Antibody Fv mutations against a Bacillota glutaredoxin

Target glutaredoxin: MKLELFGFETCPFCKVVRAEIAAQGRTDVTEYDIYKDDEAYNRLITVGGKEQCPCLFVDDKPLYESAEIIRFLKEHPQA

Starting Fv: VH: QVQLKESGPGLVAPSQSLSITCTVSGFSQDNYLVHWVRQPPGKGLEWLGVIFSDEPPLYNSALMSRLSINRDNSKSQVFLKLNSLQTDDTAIYYCARPLSIRFLRLDYWGQGTLVTVSA VL: DIQMTQSPASLSASVGETVTITCRASENIDGKVAWYQHKQGKSPQLLVYNSNTLKEGVPSRFSGSGSGTQFSLKINSLQPEDFGSYYCQHEFTIAWTFGGGTKLEIK

Co-folded model of the target and the binder:
């Protein structure tokens, strides 16, 4: 399962998702910053379909809303 | 083109609540940040809060006990509500937004609406 | 919270002069500073963002500079339309703070 988190450093909703990742100690989430990476920004708007953060791509399928992302990570711990 | 216009009550008594509507055109509220800023007479600009498409609003910590921001995407409207009004809540109220979520600067501003809190 | 301390609070100058307005952040904000012009009876207008990037349509006599915690807005060769209030704003986090403002008046 490929997990890619799109956000930016100062986003408070991104911070709560990152805090969950840290609390689980997981290492299987690749993080992208849309302020620093134009290709990541373009993928967020074209593949994700919403100009919103955070967004977790699960096997290239977008999942929005920080609460839903946290629920997903809790339901699918790192193997 | 993105355009924002505020509509408010004008005159409100102390201890009452104010409600200001920001009517938005040129984009869907589901995809954009909308901020509120006010300016009391003779004073500087004060940021009040921001609403998002799918996340809870964020508020100025000094006002968060009295302040709520909501949206109605079917009408392209954002609402500011401030409870327990005092005379120092008299200000010009603006809604504003960045060009995109990548930016935290306010590219677009409404014309502003004056709210006077007076007995 | 990041505080923005703006100086001077007011400034008198003549048409044709060059002025500088300064803004200090309480912590390093990675150059994330915007500057606004606010004239009486109008809404604020964005002039400069990311400390030194001029918004499209803003006259080239405006310039921004700075790094770390110290930032400046410079207006070369003041024109009559430049008088009004100026505000800095950090764009480092969503919970924003504006500077206290600088009123630029004609001498």
């Amino acid at each position: 399962m490929k997990l890619e988190l799109f956000g930016f450093e100062t986003c408070p909703f991104c911070k709560v998702v990152r805090a969950e990742i840290a609390a689980q100690g997981r290492t299987d989430v690749t993080e992208y910053d849309i302020y620093k990476d134009d290709e990541a920004y373009n993928r967020l708007i074209t593949v994700g379909g919403k100009e919103q953060c955070p967004c977790l791509f699960v096997d290239d399928k977008p999942l929005y809303e920080s609460a839903e992302i946290i629920r997903f990570l809790k339901e699918h711990p790192q193997a | 083109q993105v355009q924002l216009k505020e509509s408010g009550p004008g005159l409100v008594a102390p201890s009452q609540s104010l409600s200001i509507t920001c009517t938005v055109s040129g984009f869907s509220q589901d995809n954009y940040l909308v901020h509120w800023v006010r300016q009391p007479p003779g004073k500087g600009l004060e940021w009040l809060g921001v609403i998002f498409s799918d996340e809870p609003p964020l508020y100025n910590s000094a006002l968060m006990s009295r302040l709520s921001i909501n949206r109605d995407n079917s009408k392209s409207q954002v609402f500011l509500k401030l409870n327990s009004l005092q005379t120092d809540d008299t200000a010009i109220y603006y809604c504003a937004r960045p060009l995109s979520i990548r930016f935290l600067r306010l590219d677009y501003w409404g014309q502003g609406t004056l709210v006077t809190v007076s007995a | 919270d990041i505080q923005m301390t703006q100086s001077p609070a007011s400034l008198s100058a003549s048409v044709g002069e060059t002025v500088t307005i300064t803004c200090r952040a309480s912590e390093n904000i990675d150059g994330k500073v915007a500057w606004y012009q606010h004239k009486q009876g109008k809404s604020p207008q964005l002039l400069v963002y990311n400390s030194n990037t001029l918004k499209e349509g803003v006259p080239s006599r405006f310039s921004g500079s700075g790094s770390g915690t110290q930032f400046s807005l410079k207006i070369n060769s003041l024109q009559p339309e430049d008088f009004g209030s100026y505000y800095c704003q950090h764009e480092f986090t969503i919970a924003w703070t504006f500077g206290g403002g600088t009123k630029l008046e004609i001498k």

The site comprised the target's stretch from F8 to F13, the region from I34 to Y41, the loop from G49 to P54, and E65 and S66. Residues are numbered sequentially along each chain, rather than by an antibody scheme. All structures and binding effects came from computational models, not measurements. The starting Fv was the first baseline, and mutations were carried forward only where stated.

1. Heavy-chain L58M + R102S was predicted to diminish binding. In the baseline, CDR-H2 L58 lay against target F13, while CDR-H3 R102 formed a salt bridge with target D38, hydrogen-bonded to the I34 backbone and rested on Y41. Serine lacks that charge and reach, a plausible cause, but the mutant could not be placed reliably and neither mutation was tested alone.

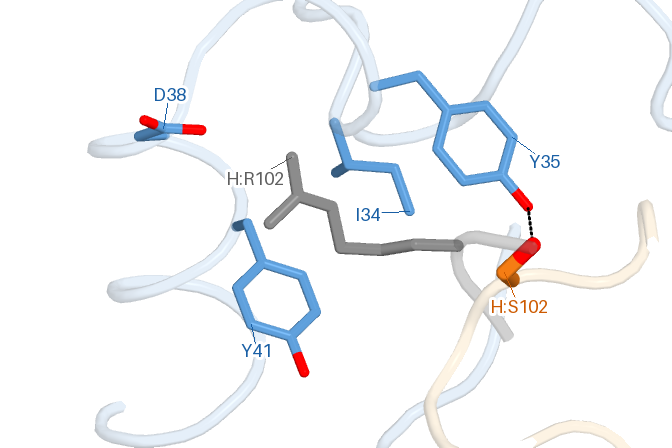
Heavy-chain R102S near target I34, Y35, D38 and Y41, with the old side chain gray, the new one orange and target residues blue. The close-ups each come from a single predicted structure, whose polar contacts are dashed; the text follows the consensus of the predictions, so the two can differ.

2. With heavy-chain I101E + light-chain T93V, the modelled interface deteriorated sharply. CDR-H3 I101 had packed against target E51 and Q52, whereas CDR-L3 T93 only grazed target T10. The new binding position was uncertain, but replacing a hydrophobic side chain with an acid beside target E51 may have introduced repulsion.

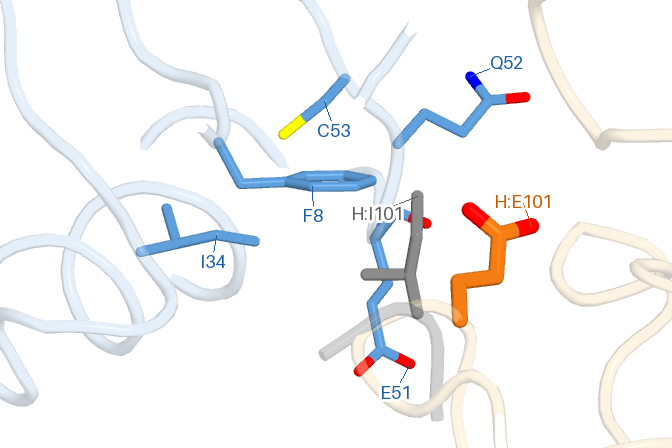
Heavy-chain I101E overlaid on the baseline pose, near target I34, E51 and Q52.

3. Heavy-chain D54A + light-chain F92Y left predicted binding essentially unchanged. In CDR-H2, alanine gave up the salt bridge to target K50 but kept the backbone hydrogen bond to target Q52. It also removed a negative charge near target E65, which may have offset the loss. In CDR-L3, Y92 kept the backbone hydrogen bond to target T10 but no longer packed against it.

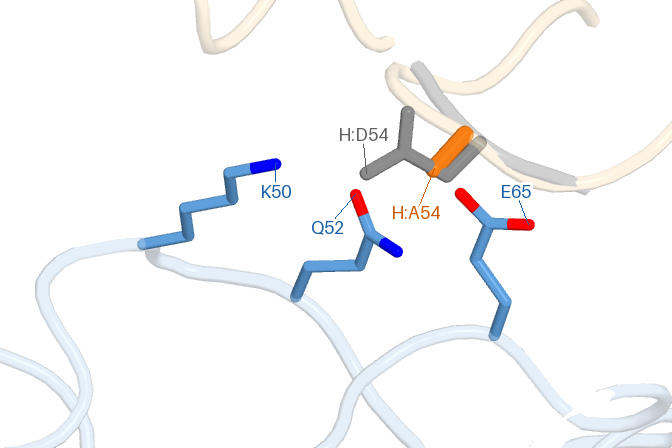
Heavy-chain D54A beside target K50, Q52 and E65.

4. Heavy-chain D30T + Y32H, both in CDR-H1, was predicted to boost binding. D30 had made no lasting contact, whereas T30 touched target G49 and formed a backbone-to-backbone hydrogen bond with target E51. Losing an acid may have eased the approach to that glutamate. Neither residue at position 32 engaged the target consistently. Elsewhere, the heavy-chain I101 backbone gained a hydrogen bond to target Y35, and light-chain T93 settled against target T10. This design became the baseline.

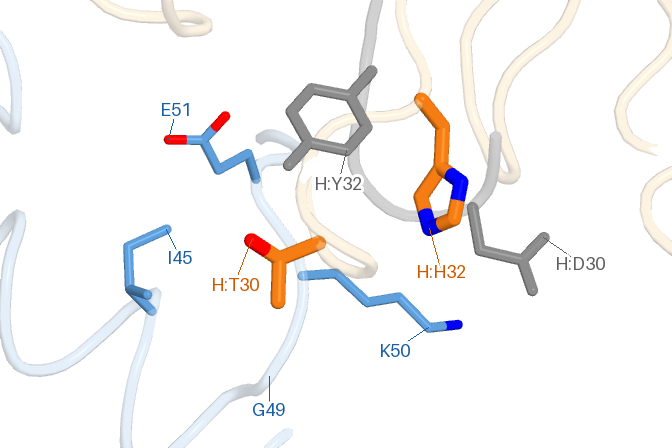
Heavy-chain D30T + Y32H near target G49, K50 and E51, with the earlier binder overlaid on the new pose.

5. For heavy-chain N31K + S53G + light-chain I94L, the modelled interface improved greatly. CDR-L3 L94 retained isoleucine's contacts with target F8 and P12 and also reached F13, suggesting a better fit to this hydrophobic patch. On the heavy chain, K31 lost contact with target E51, and the hydrogen bonds from the backbones of positions 30 and 53 disappeared. However, heavy-chain F52 gained contact with target C53, D54 added a hydrogen bond to target Q52, and R102 packed against target D38. Glycine may have let CDR-H2 settle closer, though no mutation could be credited individually. All three entered the baseline.

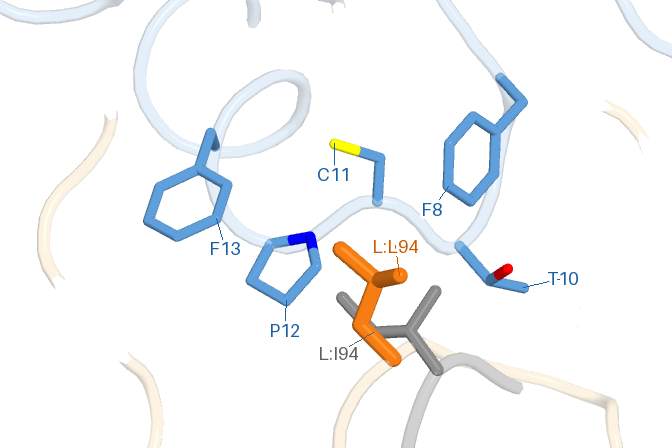
Light-chain I94L beside target F8, P12 and F13.

6. Heavy-chain F52Q + P98I was predicted to bind much worse. The CDR-H2 phenylalanine had packed against target F13 and C53. Glutamine instead touched target Q52 and hydrogen-bonded to the target C53 backbone, probably a poor exchange for aromatic packing. Heavy-chain D54 also lost its salt bridge and hydrogen bonds, while CDR-H1 gained contacts with target K50 and E51. CDR-H3 position 98 had no persistent contact before or after.

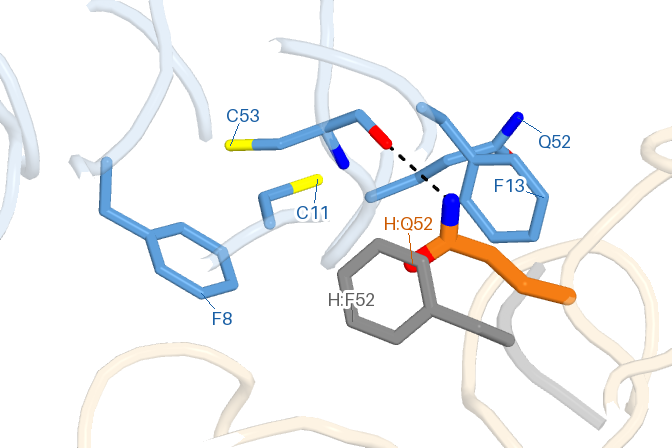
Heavy-chain F52Q near target F13, Q52 and C53.

7. Pairing heavy-chain F52Q + light-chain F92Y was predicted to diminish binding greatly. Light-chain Y92 preserved both interactions with target T10. The glutamine again left target F13, and heavy-chain P56 lost that ring too. Since F92Y had been part of a neutral pair in design 3, F52Q was the likelier cause.

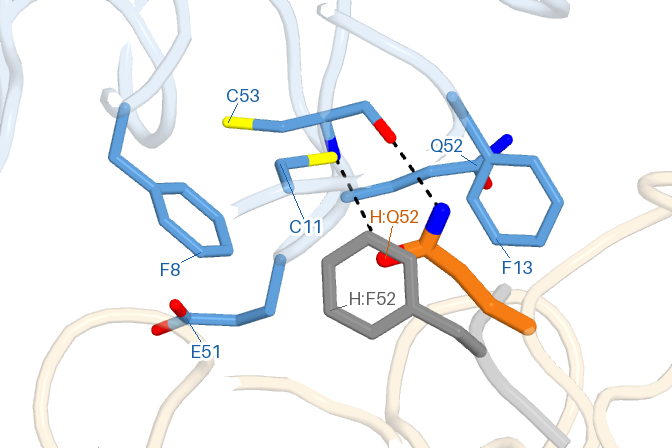
Heavy-chain F52Q among target F13, E51, Q52 and C53.

8. The modelled interface deteriorated markedly with heavy-chain F52Q + D54E. Besides the lost aromatic packing, the longer acid at position 54 gave up target K50 and Q52, contacting only target E65. Heavy-chain I101 lost its packing on target I34 and Q52, and light-chain L94 left target P12, so the disturbance extended beyond CDR-H2.

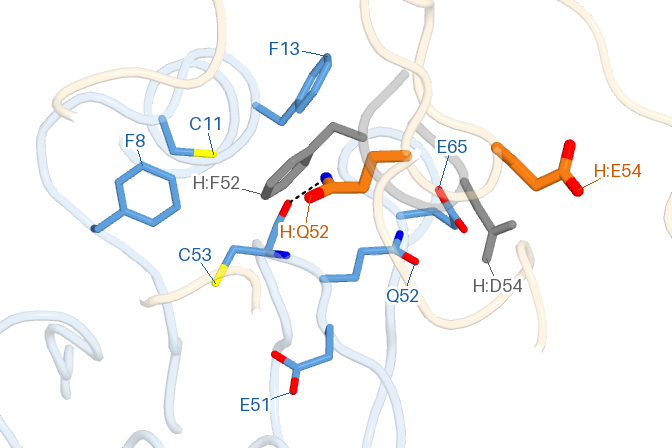
Heavy-chain F52Q + D54E near target F13, Q52, C53 and E65.

9. Heavy-chain S100N + light-chain A95I was predicted to bind better. In CDR-H3, asparagine only brushed target Y41 and E51, as serine had, and CDR-L3 position 95 remained without a stable contact. The contacts did not explain the gain. Both mutations joined the baseline.

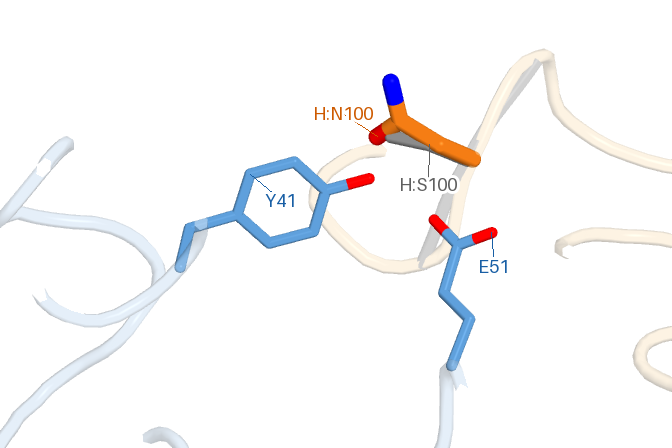
Heavy-chain S100N near target Y41 and E51.

10. Heavy-chain E55W + L58M + R102S was predicted to diminish binding severely. CDR-H2 E55 had touched target F13 and E65 and hydrogen-bonded to both the side chain and backbone of target S66. Bulky tryptophan cannot reproduce a carboxylate's hydrogen bonding, which may have compounded the effect of the two mutations from design 1. No dependable arrangement emerged to confirm this.

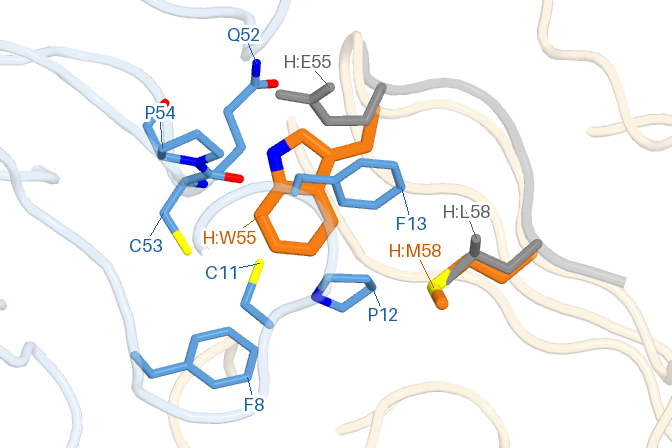
Heavy-chain E55W + L58M overlaid on the baseline pose, near target P12, F13 and P54.

11. With heavy-chain L58I + I101Y + L104W, the design was predicted to bind far worse. I101 had fitted among target I34, E51 and Q52, its backbone hydrogen-bonded to target Y35 and E51. L58 had contacted target F13, and L104 had skimmed target Y35. Two large aromatics may have crowded CDR-H3, but the model left the complex unresolved.

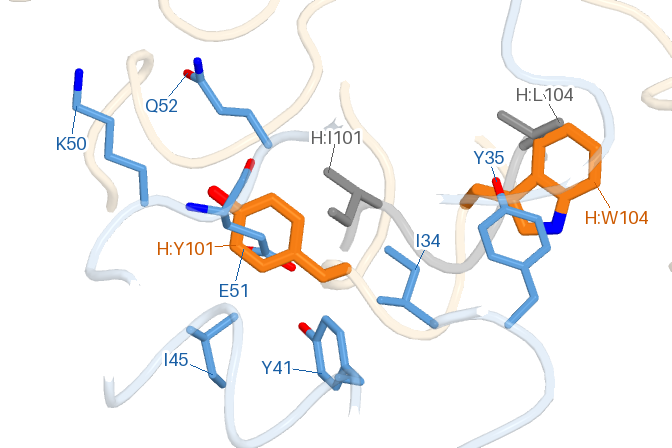
Heavy-chain I101Y + L104W overlaid on the baseline pose, near target I34, Y35, E51 and Q52.

12. Under heavy-chain D54E + light-chain F92Y, the modelled interface deteriorated. Both residues kept their predecessors' contacts, including the salt bridge to target K50, and heavy-chain L104 gained packing on target Y35. The contacts offered no clear explanation, although a longer acid near target E65 may have fitted less comfortably.

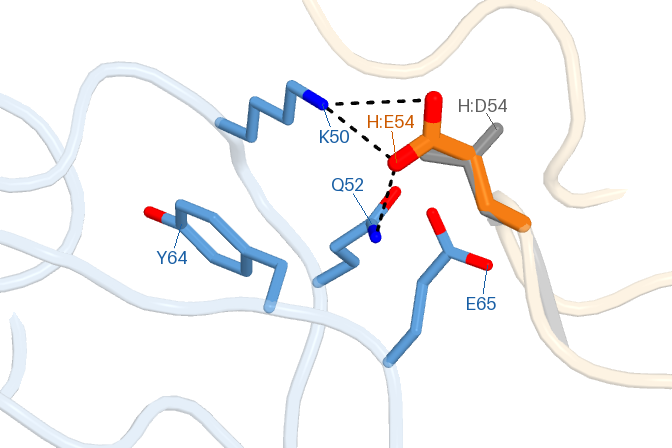
Heavy-chain D54E beside target K50, Q52, Y64 and E65.

13. Heavy-chain P56Q + L104A + light-chain T93Q was predicted to bind much worse. CDR-H2 P56 had rested on target F13, light-chain T93 on target T10, and heavy-chain L104 only lightly on target Y35. The mutant's orientation was unreliable. Replacing proline may have cost both packing and loop rigidity.

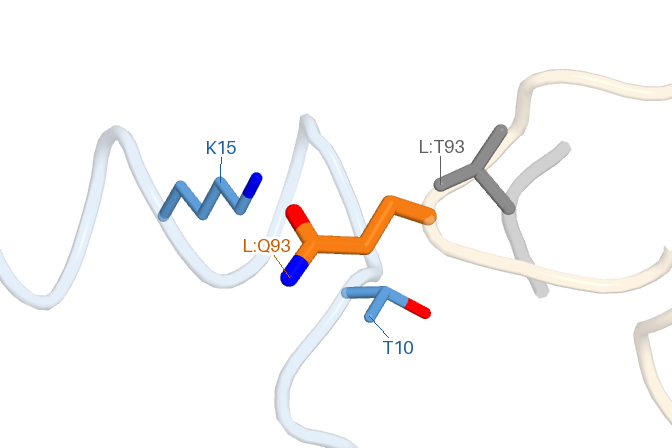
Light-chain T93Q overlaid on the baseline pose, near target T10 and K15.

14. The modelled interface deteriorated steeply with heavy-chain P56A + L104R + light-chain F92M. Heavy-chain A56 no longer held target F13, and light-chain M92 lost both the packing and the backbone hydrogen bond at target T10. Heavy-chain R104 lay against target Y35, apparently too little compensation for the two lost rings.

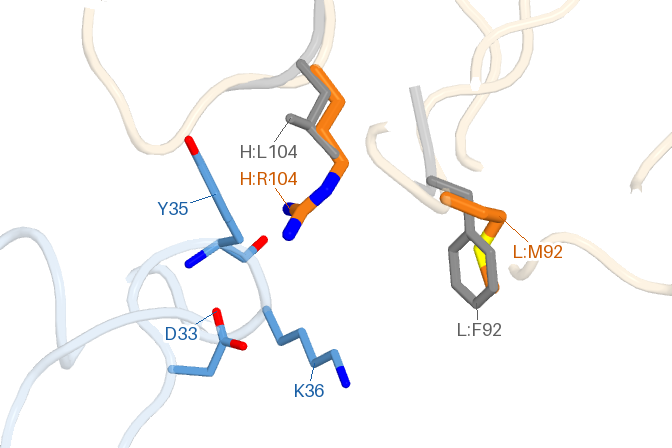
Heavy-chain L104R + light-chain F92M near target D33, Y35 and K36, with the earlier binder overlaid on the new pose.

15. Heavy-chain F52Q + D54E, repeated on the newer baseline, was again predicted to diminish binding greatly. The Fv shifted, heavy-chain positions 52 and 56 both lost target F13, and E54 abandoned target K50 and Q52. Heavy-chain E55 also came close to the like-charged target E65. Because E54 had kept its contacts in design 12, the glutamine probably drove the rearrangement.

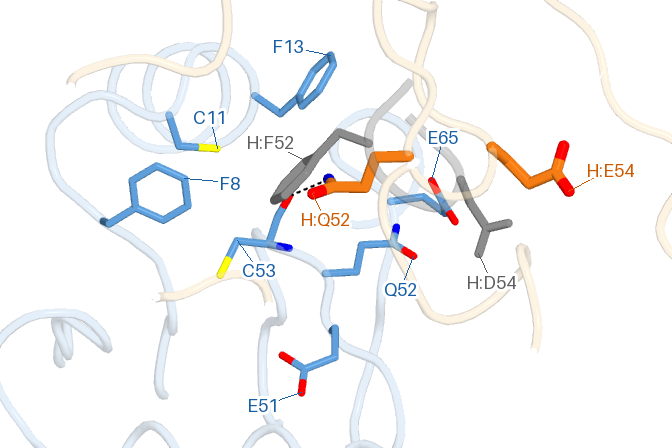
Heavy-chain F52Q + D54E among target F13, Q52, C53 and E65.

Design 9 was the best overall and was predicted to bind far better than the starting Fv, with a confidently modelled interface. It carried heavy-chain D30T + N31K + Y32H + S53G + S100N and light-chain I94L + A95I.

Final Fv: VH: QVQLKESGPGLVAPSQSLSITCTVSGFSQTKHLVHWVRQPPGKGLEWLGVIFGDEPPLYNSALMSRLSINRDNSKSQVFLKLNSLQTDDTAIYYCARPLNIRFLRLDYWGQGTLVTVSA VL: DIQMTQSPASLSASVGETVTITCRASENIDGKVAWYQHKQGKSPQLLVYNSNTLKEGVPSRFSGSGSGTQFSLKINSLQPEDFGSYYCQHEFTLIWTFGGGTKLEIK

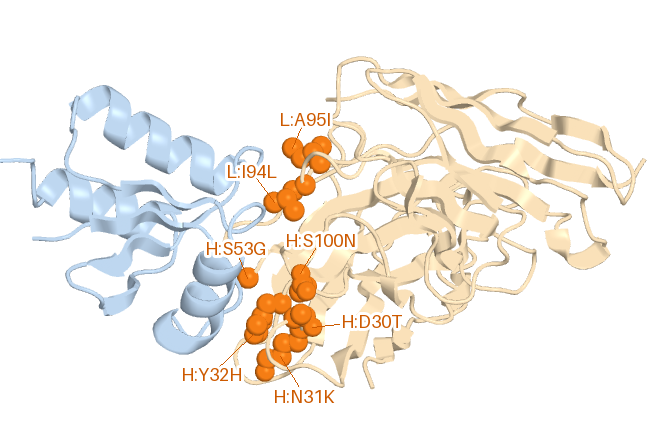
The final complex, with the target pale blue, the binder pale orange and side chains that differ from the start as orange spheres.

The predictions favored a hydrophobic cluster around target F13: aromatic heavy-chain F52, heavy-chain P56 and L58, and light-chain L94, which also covered target F8 and P12. They favored heavy-chain E55 for hydrogen bonding to target S66, aliphatic I101 against target I34, E51 and Q52, and positively charged R102 at target D38 and Y41. Target T10 suited an aromatic at light-chain 92 beside T93. Small, uncharged residues at heavy-chain 30 and 53 accompanied gains, while the salt bridge from heavy-chain 54 appeared dispensable. Although all mutations were tested in combination, the predictions argued against glutamine at heavy-chain 52, a longer acid at 54, tryptophan at 55, losing the proline at 56, an acid or bulky ring at 101, and serine at 102.